Designing a minibinder against a nucleotidyltransferase domain-containing protein

The target is a nucleotidyltransferase domain-containing protein from Xanthomonadaceae.

Target sequence: MNALNVLALPQVLMRLEQVRVSLEGARTYLFGSITTGRRPAGDLDVLVVCADDVDSDRARKIMSSVCADYPVHLMIMTFAEEAELEFIAGVNAIEVDGRNA

Starting binder sequence: MKLKELKYPVSVIIKNGRVRVLDASDDGSRSKAELLKDRENMEELEKILQGMTPEEIIDFMEKNGWVKDGEIKVYRDFILIIFRPKPQ

Co-folded model of the target and the binder:
């Protein structure tokens, strides 16, 4: 079985696709327990990487609806912060933004 | 800077002994002035926490009116700890 129950992950992915247009310029990733094959007890870890603090704060507002409906642990950072941390590589994140990438 | 001036959750990331403080707010309605002030306050907190171990960071934050939100998350390259201001 996947890291989430079979219904929750597809629903979260569908919601991420619905908000993708509003997150123009941002990149969205999954990380954490999804990569272990274990069913998580809690949240799906989602990372959104944005151009700057203003875009990051707007992304927080947009993502609040997803987080209200599903158990999502949201991390948002700027591209500069991600580059300094190398967070994506460090958590082995998987990009889920499929639009014209 | 007093730690209590940060009104929103923060993520503390420790990688190779270096500490970064990231915004973990779920409030997407801040003005540019508020964002700038919050950034400055997070940078000051980041300076304070440099050189601390995860245990020291937790003790410091709890002494200053914050609580760890959830379990410490351990990844291949770093440790992540979320802190939330204590309810009042």
């Amino acid at each position: 079985m996947n890291a989430l129950n079979v219904l929750a992950l597809p629903q979260v992915l569908m919601r991420l696709e619905q908000v993708r247009v509003s997150l123009e310029g941002a990149r969205t990733y999954l990380f954490g327990s999804i990569t272990t094959g274990r069913r998580p007890a809690g949240d799906l870890d989602v990372l959104v990487v944005c151009a700057d603090d203003v875009d990051s704060d707007r992304a927080r507002k947009i993502m609040s609806s997803v987080c209200a409906d599903y158990p999502v642990h949201l991390m948002i950072m700027t591209f500069a912060e991600e580059a300094e941390l190398e967070f994506i590589a460090g958590v082995n994140a998987i990009e889920v933004d499929g639009r014209n990438a | 800077m007093k730690l209590k001036e940060l009104k929103y959750p923060v993520s503390v990331i420790i990688k190779n002994g270096r500490v970064r403080v990231l915004d973990a707010s779920d409030d997407g309605s801040r003005s540019k002035a508020e964002l700038l002030k919050d950034r400055e306050n997070m940078e000051e907190l980041e300076k304070i926490l440099q050189g601390m171990t995860p245990e020291e960071i937790i003790d410091f934050m709890e002494k200053n009116g914050w609580v760890k939100d959830g379990e410490i998350k351990v990844y291949r390259d770093f440790i992540l700890i979320i802190f939330r201001p204590k309810p009042q």

Every structure and binding outcome here comes from computation rather than experiment.

1. In the starting binder, K73 forms a salt bridge with target D45, and I82 rests against target H73. Is K73→E/I82→W predicted to be deleterious to binding? No, it is advantageous, and this variant becomes the best design so far. W82 spreads across target F31, D45, H73, L74 and M75 and hydrogen-bonds to H73, while E73 puts a negative charge beside D45. The broad indole ring probably outweighs the lost salt bridge, though neither replacement is tested alone.

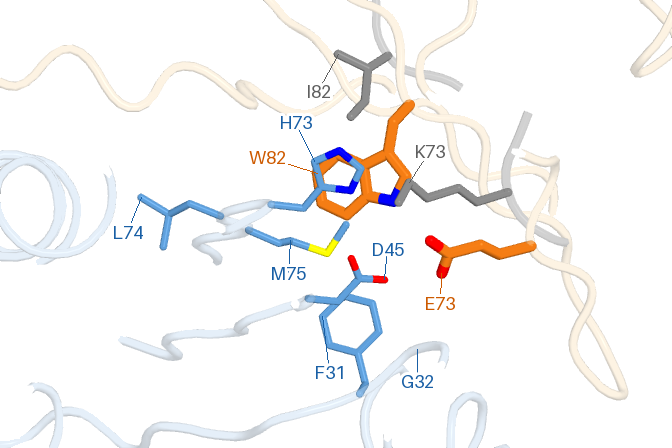
I82→W and K73→E near target F31, D45, H73, L74 and M75, with old side chains in gray, new ones in orange and target residues in blue. The close-ups each come from a single predicted structure, whose polar contacts are dashed; the text follows the consensus of the predictions, so the two can differ.

2. Binder D27 grazes target R60, and binder L80 lies against target F31 and M75. What verdict would you give D27→E/L80→F? Strongly unfavourable; predicted binding falls a long way, and the variant is dropped. F80 adds contact with target F87 and E27 brushes target D57 and R60, but binder W82 loses its hydrogen bond. A second large ring may crowd the patch that W82 occupies, although E27 could also be responsible.

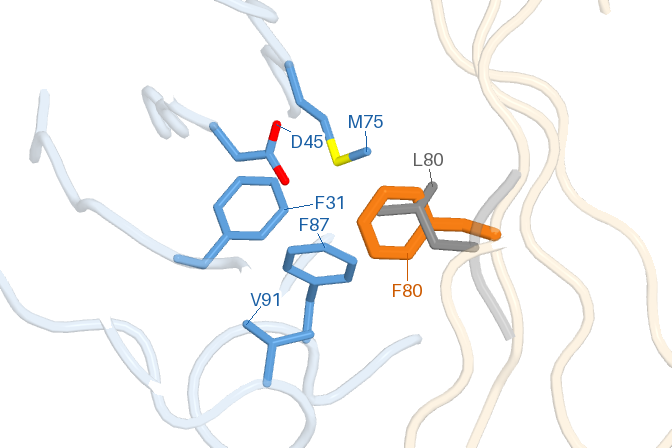
L80→F among target F31, M75, F87 and V91.

3. Binder I13 leans on target F87, and binder R76 just reaches target G90. Is I13→V/R76→Q a predicted upgrade over the best design so far? No, it's a sideways move, and is not kept. The shorter V13 only skims F87, and Q76 has no lasting contact. Both positions seem to tolerate some trimming.

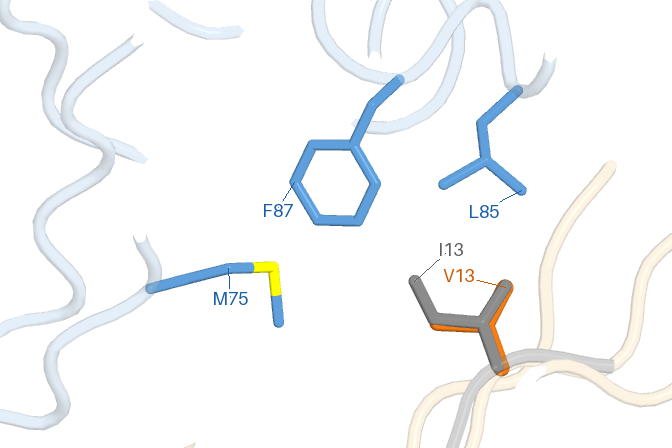
I13→V beside target M75, L85 and F87.

4. Binder L22 contacts target M75, F78 covers target F87, G90 and V91, and L80 meets target F31 and M75. Is L22→I/F78→I/L80→V predicted to bind more strongly or more weakly than the best design so far? More strongly, and all three replacements are carried forward. I78 keeps the phenylalanine's partners, V80 shifts to F87, and I22 lightly touches target M75 and I76. Binder I13 also gains contact with M75. Compact, branched side chains may let these hydrophobic surfaces fit more closely, but the credit belongs to the set.

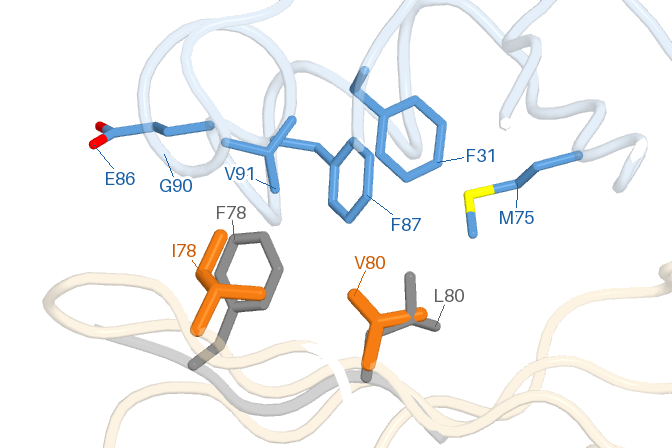
F78→I and L80→V near target F31, M75, F87, G90 and V91.

5. Binder S29 has no regular partner, while binder I78 sits in a loop against target F87, G90 and V91. Does S29→P/I78→H send predicted binding up, down or leave it flat? Down, so it is set aside. P29 meets target K61, and H78 hydrogen-bonds to the backbone of target L85 but loses V91. A polar ring may suit this greasy patch poorly, and proline may also constrain its own loop.

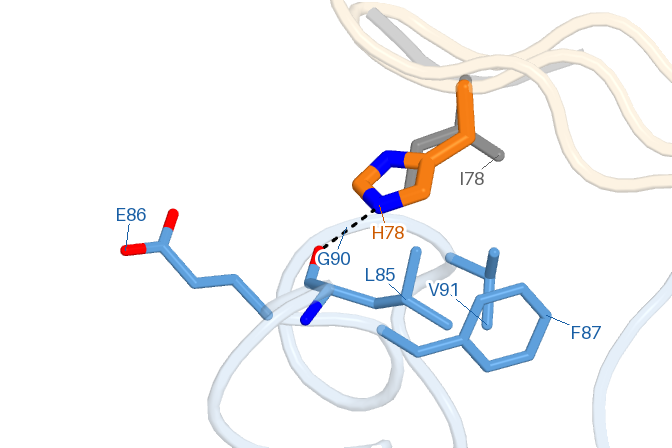
I78→H near target L85, F87, G90 and V91.

6. Binder D23 lies along target R60 in a salt bridge. Binder D69 rests on and hydrogen-bonds to target H73, close to the like-charged target D43. Is D23→E/D69→L expected to harm binding? Yes, and it is discarded. E23 keeps the salt bridge, but L69 can only lie against H73. Binder R18 also loses its bridge to target E84, and binder S25 its backbone hydrogen bond to R60. These polar losses may outweigh any relief from repulsion.

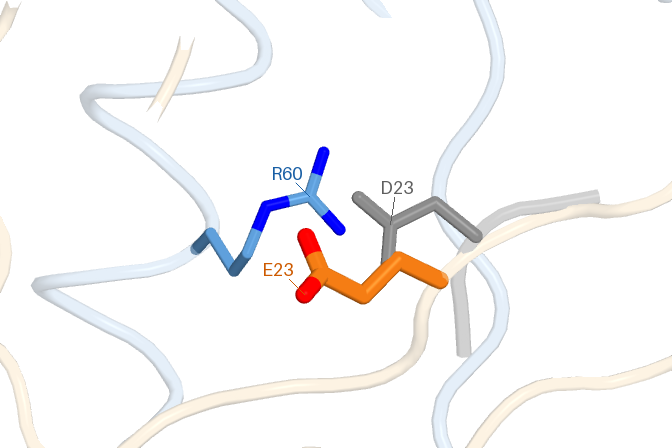
D23→E beside target R60.

7. D23→E/D27→P/D69→L repeats those replacements at target R60 and H73, and also changes binder D27, which grazes R60. What is the predicted verdict? Unfavourable; binding goes down and nothing is kept. E23 holds R60, P27 brushes target S64, and L69 scarcely reaches H73. Neither it nor binder W82 now hydrogen-bonds to that histidine, which may be part of the cost.

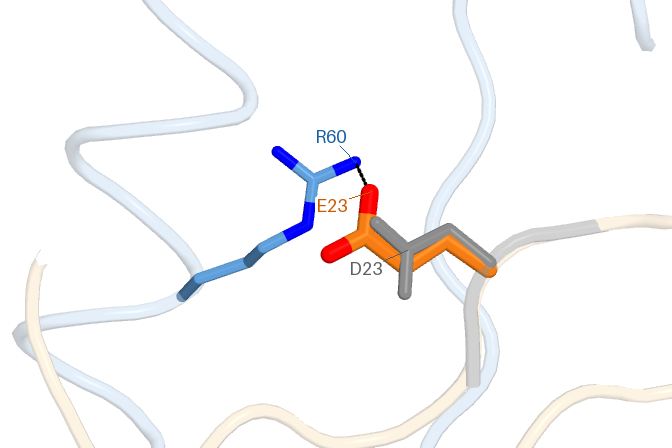
D23→E next to target R60.

8. Binder S25 makes a backbone hydrogen bond to target R60, and binder I78 contacts target F87, G90 and V91. Is S25→V/I78→H an upgrade in predicted binding? No, it's a downgrade, and is dropped. V25 trades its bond for contact with target C67 and L74. H78 again bonds to the backbone of target L85 and leaves V91, while binder K15 loses its own bond to that backbone. Both histidine variants fare worse, suggesting that position 78 prefers a hydrophobe, though neither isolates the change.

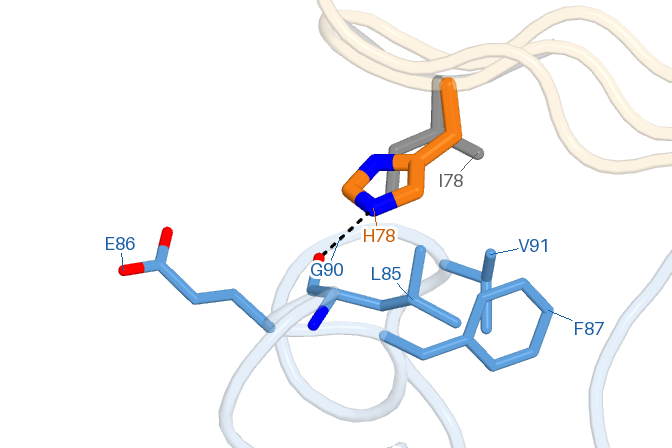
I78→H beside target L85, E86, F87, G90 and V91.

9. Binder D23 pairs with target R60, whereas binder D38, on a helix, makes no sustained contact. Would D23→E/D38→Y be modelled as a stronger binder or a weaker one? A weaker one, so the best design so far stands. E23 retains the pairing and Y38 finds no partner. Binder S25 loses its backbone bond to R60 as its loop rearranges, but the contacts give no clear explanation.

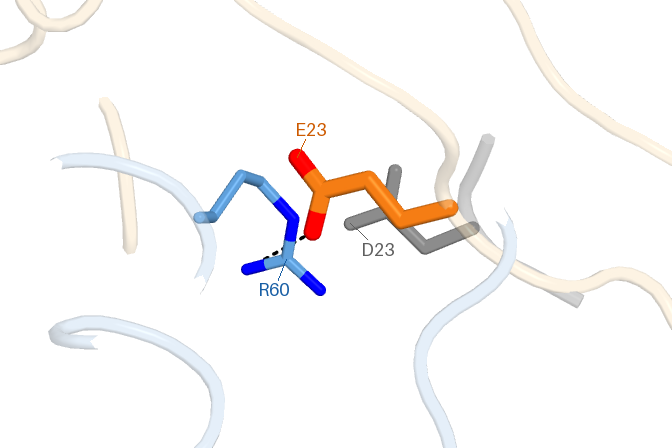
D23→E with target R60.

10. Binder S11 lightly touches target M75, as binder D27 does target R60. Up, down or flat: what does S11→A/D27→P do to predicted binding? Down, and it is not retained. A11 behaves much like the serine, while P27 settles against target S64 and C67, and binder D26 loses C67. Proline may reshape this loop, merely exchanging one contact for another.

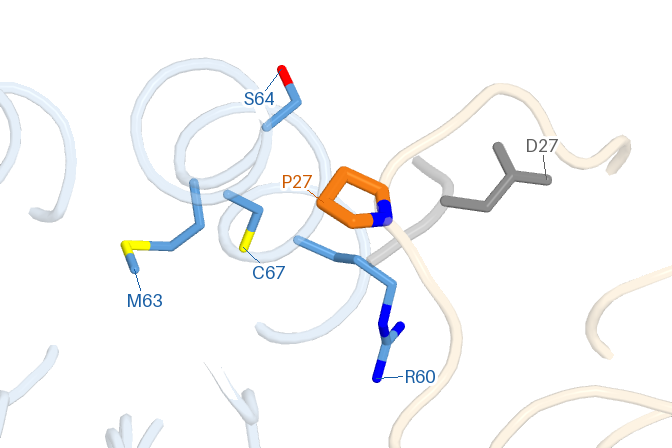
D27→P near target R60, S64 and C67.

11. Binder K15 lies on target L85, hydrogen-bonds to its backbone and forms a salt bridge with target E86. Binder D23 bridges to target R60. Is K15→I/D23→R deleterious to predicted binding? Yes, and it is rejected. I15 keeps only the nonpolar contact with L85, and R23 places a positive charge beside R60. Giving up complementary charges at both sites is the likely cause.

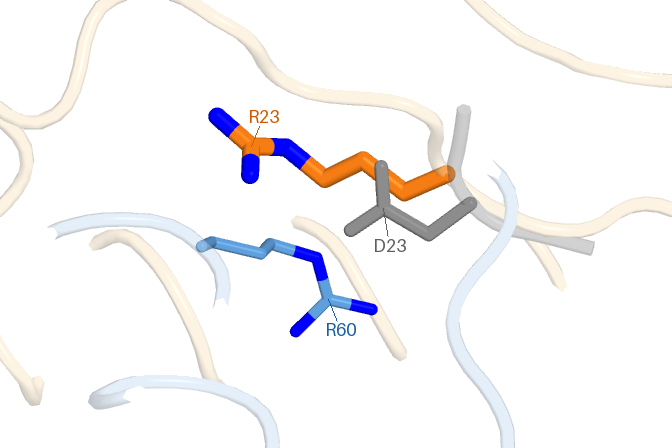
D23→R beside target R60.

12. Binder A24 skims target R60 and L74, binder R30 sits near the like-charged R60, and binder E71 forms a salt bridge with target R38. How would you judge A24→I/R30→N/E71→Y? Unfavourable; predicted binding drops, and the variant is left behind. The binder shifts on the target. N30 hydrogen-bonds to target D57 and I24 still brushes R60, but Y71 has no partner and binder K15 loses target E86. The broken salt bridges may matter, though the shift makes blame hard to place.

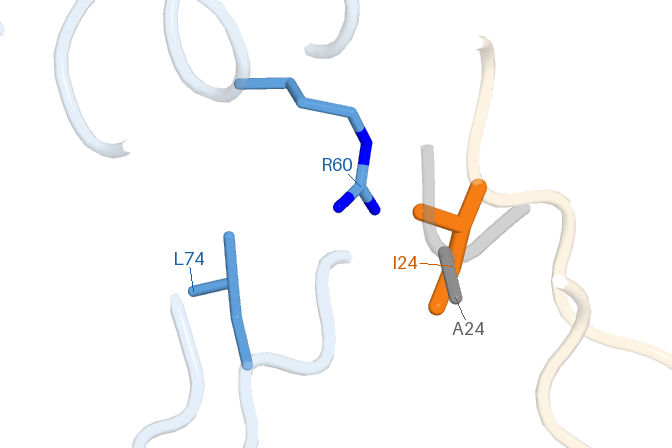
A24→I near target R60 and L74, with the old binder laid onto the new pose.

13. Binder K15 engages target L85 and E86, binder D27 grazes target R60, and binder E73 lies near the acidic target D45. Is K15→E/D27→E/E73→Q a predicted upgrade? No, it's a steep downgrade, and is abandoned. The variant cannot be placed reliably on the target, so its contacts are unknown. Reversing the charge opposite E86 is a plausible cause, but D27→E also appeared in the much poorer second variant.

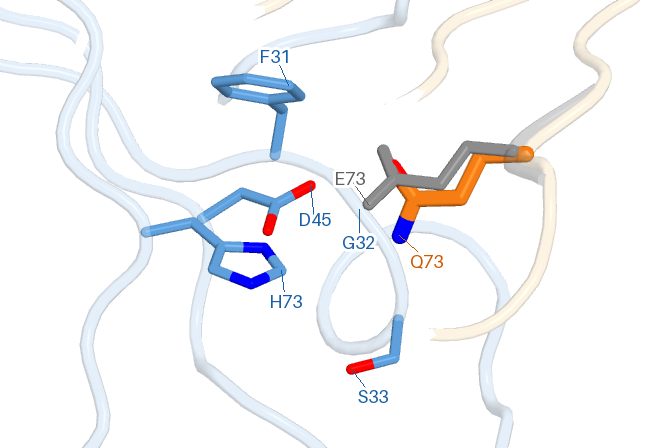
E73→Q near target F31, D45 and H73, with the variant laid onto the earlier design's pose.

14. Binder A24 has only glancing contact with target R60 and L74, as does binder L35 with target D57. Is A24→V/L35→I expected to be stronger or weaker than the best design so far? Neither; it is predicted to bind about equally and is not adopted. Both new side chains keep the same light contacts, so modest hydrophobic changes seem tolerated here. Binder W82 loses its hydrogen bond to target H73, suggesting that this bond is dispensable.

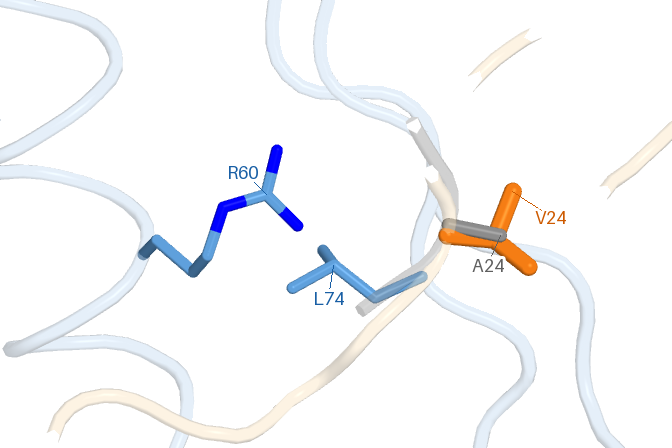
A24→V beside target R60 and L74.

15. Binder S25 bonds through its backbone to target R60. On the binder's helix, L35 brushes target D57 and R39 bridges to target D53. Does predicted binding go up, down or stay flat with S25→G/L35→E/R39→G? Down, so none is carried forward. E35 gains a salt bridge to target K61, but G39 leaves D53 and G25 merely skims R60 and target L74. Beyond the lost contacts, the glycines may loosen the loop and helix.

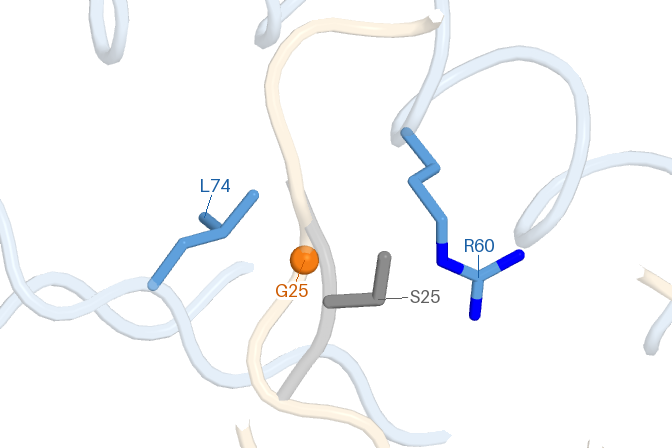
S25→G near target R60 and L74.

16. Binder R18 forms a salt bridge with target E84, and binder L35 just reaches target D57. Is R18→M/L35→W predicted to hurt binding? Yes, and it is dropped. M18 only brushes target E84 and L85. W35 spreads over target D53, S56, D57 and R60, while binder D23 loses its salt bridge to R60. Covering this charged helix with a large ring apparently does not repay the lost charge pairs.

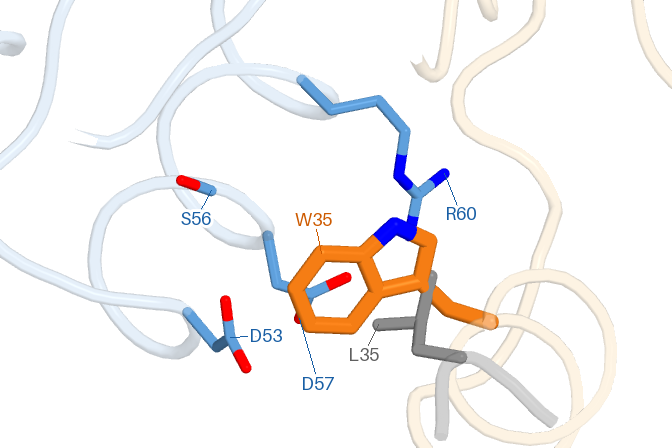
L35→W against target D53, S56, D57 and R60.

17. Binder D23 lies against target R60 in a salt bridge, and binder M42, on a helix, has no consistent partner. What verdict would you give D23→E/M42→R? Favourable; predicted binding goes up, and both replacements are kept. E23 holds the bridge and now meets target I76, with a hydrogen bond between their backbones that may help join the two strands. R42 makes no lasting contact. The earlier D23→E variants lacked this bond and all fared worse, so the gain seems to depend on the combination, for reasons the contacts leave unclear.

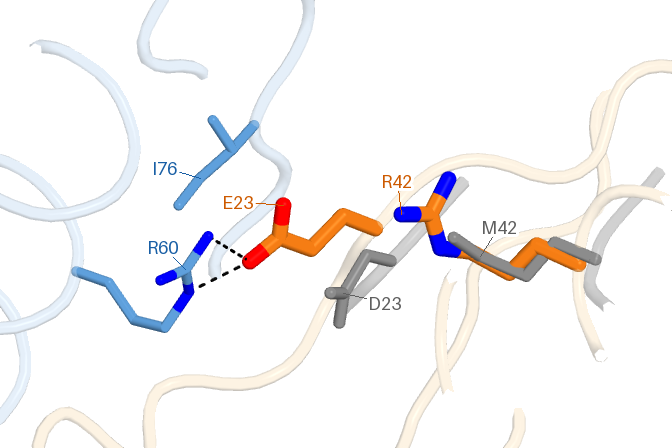
D23→E and M42→R, shown with target R60 and I76.

That variant is the best overall, with a confidently modelled interface and far better predicted binding than the start. It carries L22→I/D23→E/M42→R/K73→E/F78→I/L80→V/I82→W.

Final binder sequence: MKLKELKYPVSVIIKNGRVRVIEASDDGSRSKAELLKDRENREELEKILQGMTPEEIIDFMEKNGWVKDGEIEVYRDIIVIWFRPKPQ

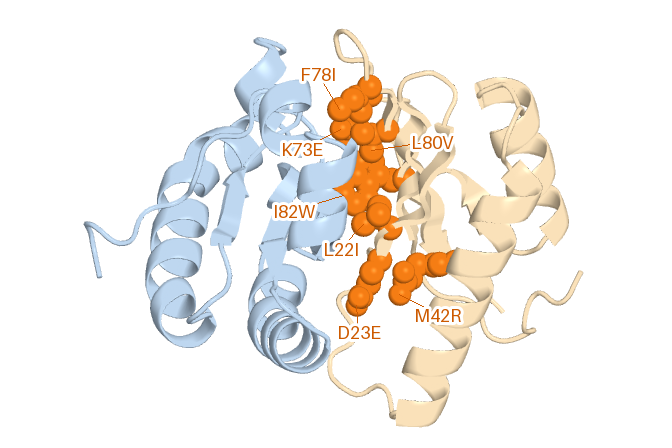
The final complex, with the target in pale blue, the binder in pale orange and side chains that differ from the start as orange spheres.

The predictions favour a hydrophobic centre with complementary charges around it. Binder W82 supplies a broad ring over target F31, D45, H73, L74 and M75. Beside it, compact branched side chains at binder positions 13, 22, 78 and 80 cover target M75, M77, L85, F87, G90 and V91.

Around that centre, the predictions favour basic binder residues at 15, 18 and 20 facing target E81, E84 and E86, and at 39 facing target D53. Binder position 23 suits an acid opposite target R60, with glutamate coming out ahead only alongside R42 and a backbone bond to target I76. Binder D69 provides a polar partner for target H73.

The replacements to avoid, each seen only in combination, are those that remove or reverse these charges, along with histidine at binder position 78, phenylalanine at 80, tryptophan at 35, and proline or glutamate at 27. Added contact does not by itself improve predicted binding, especially when existing charge pairs are lost.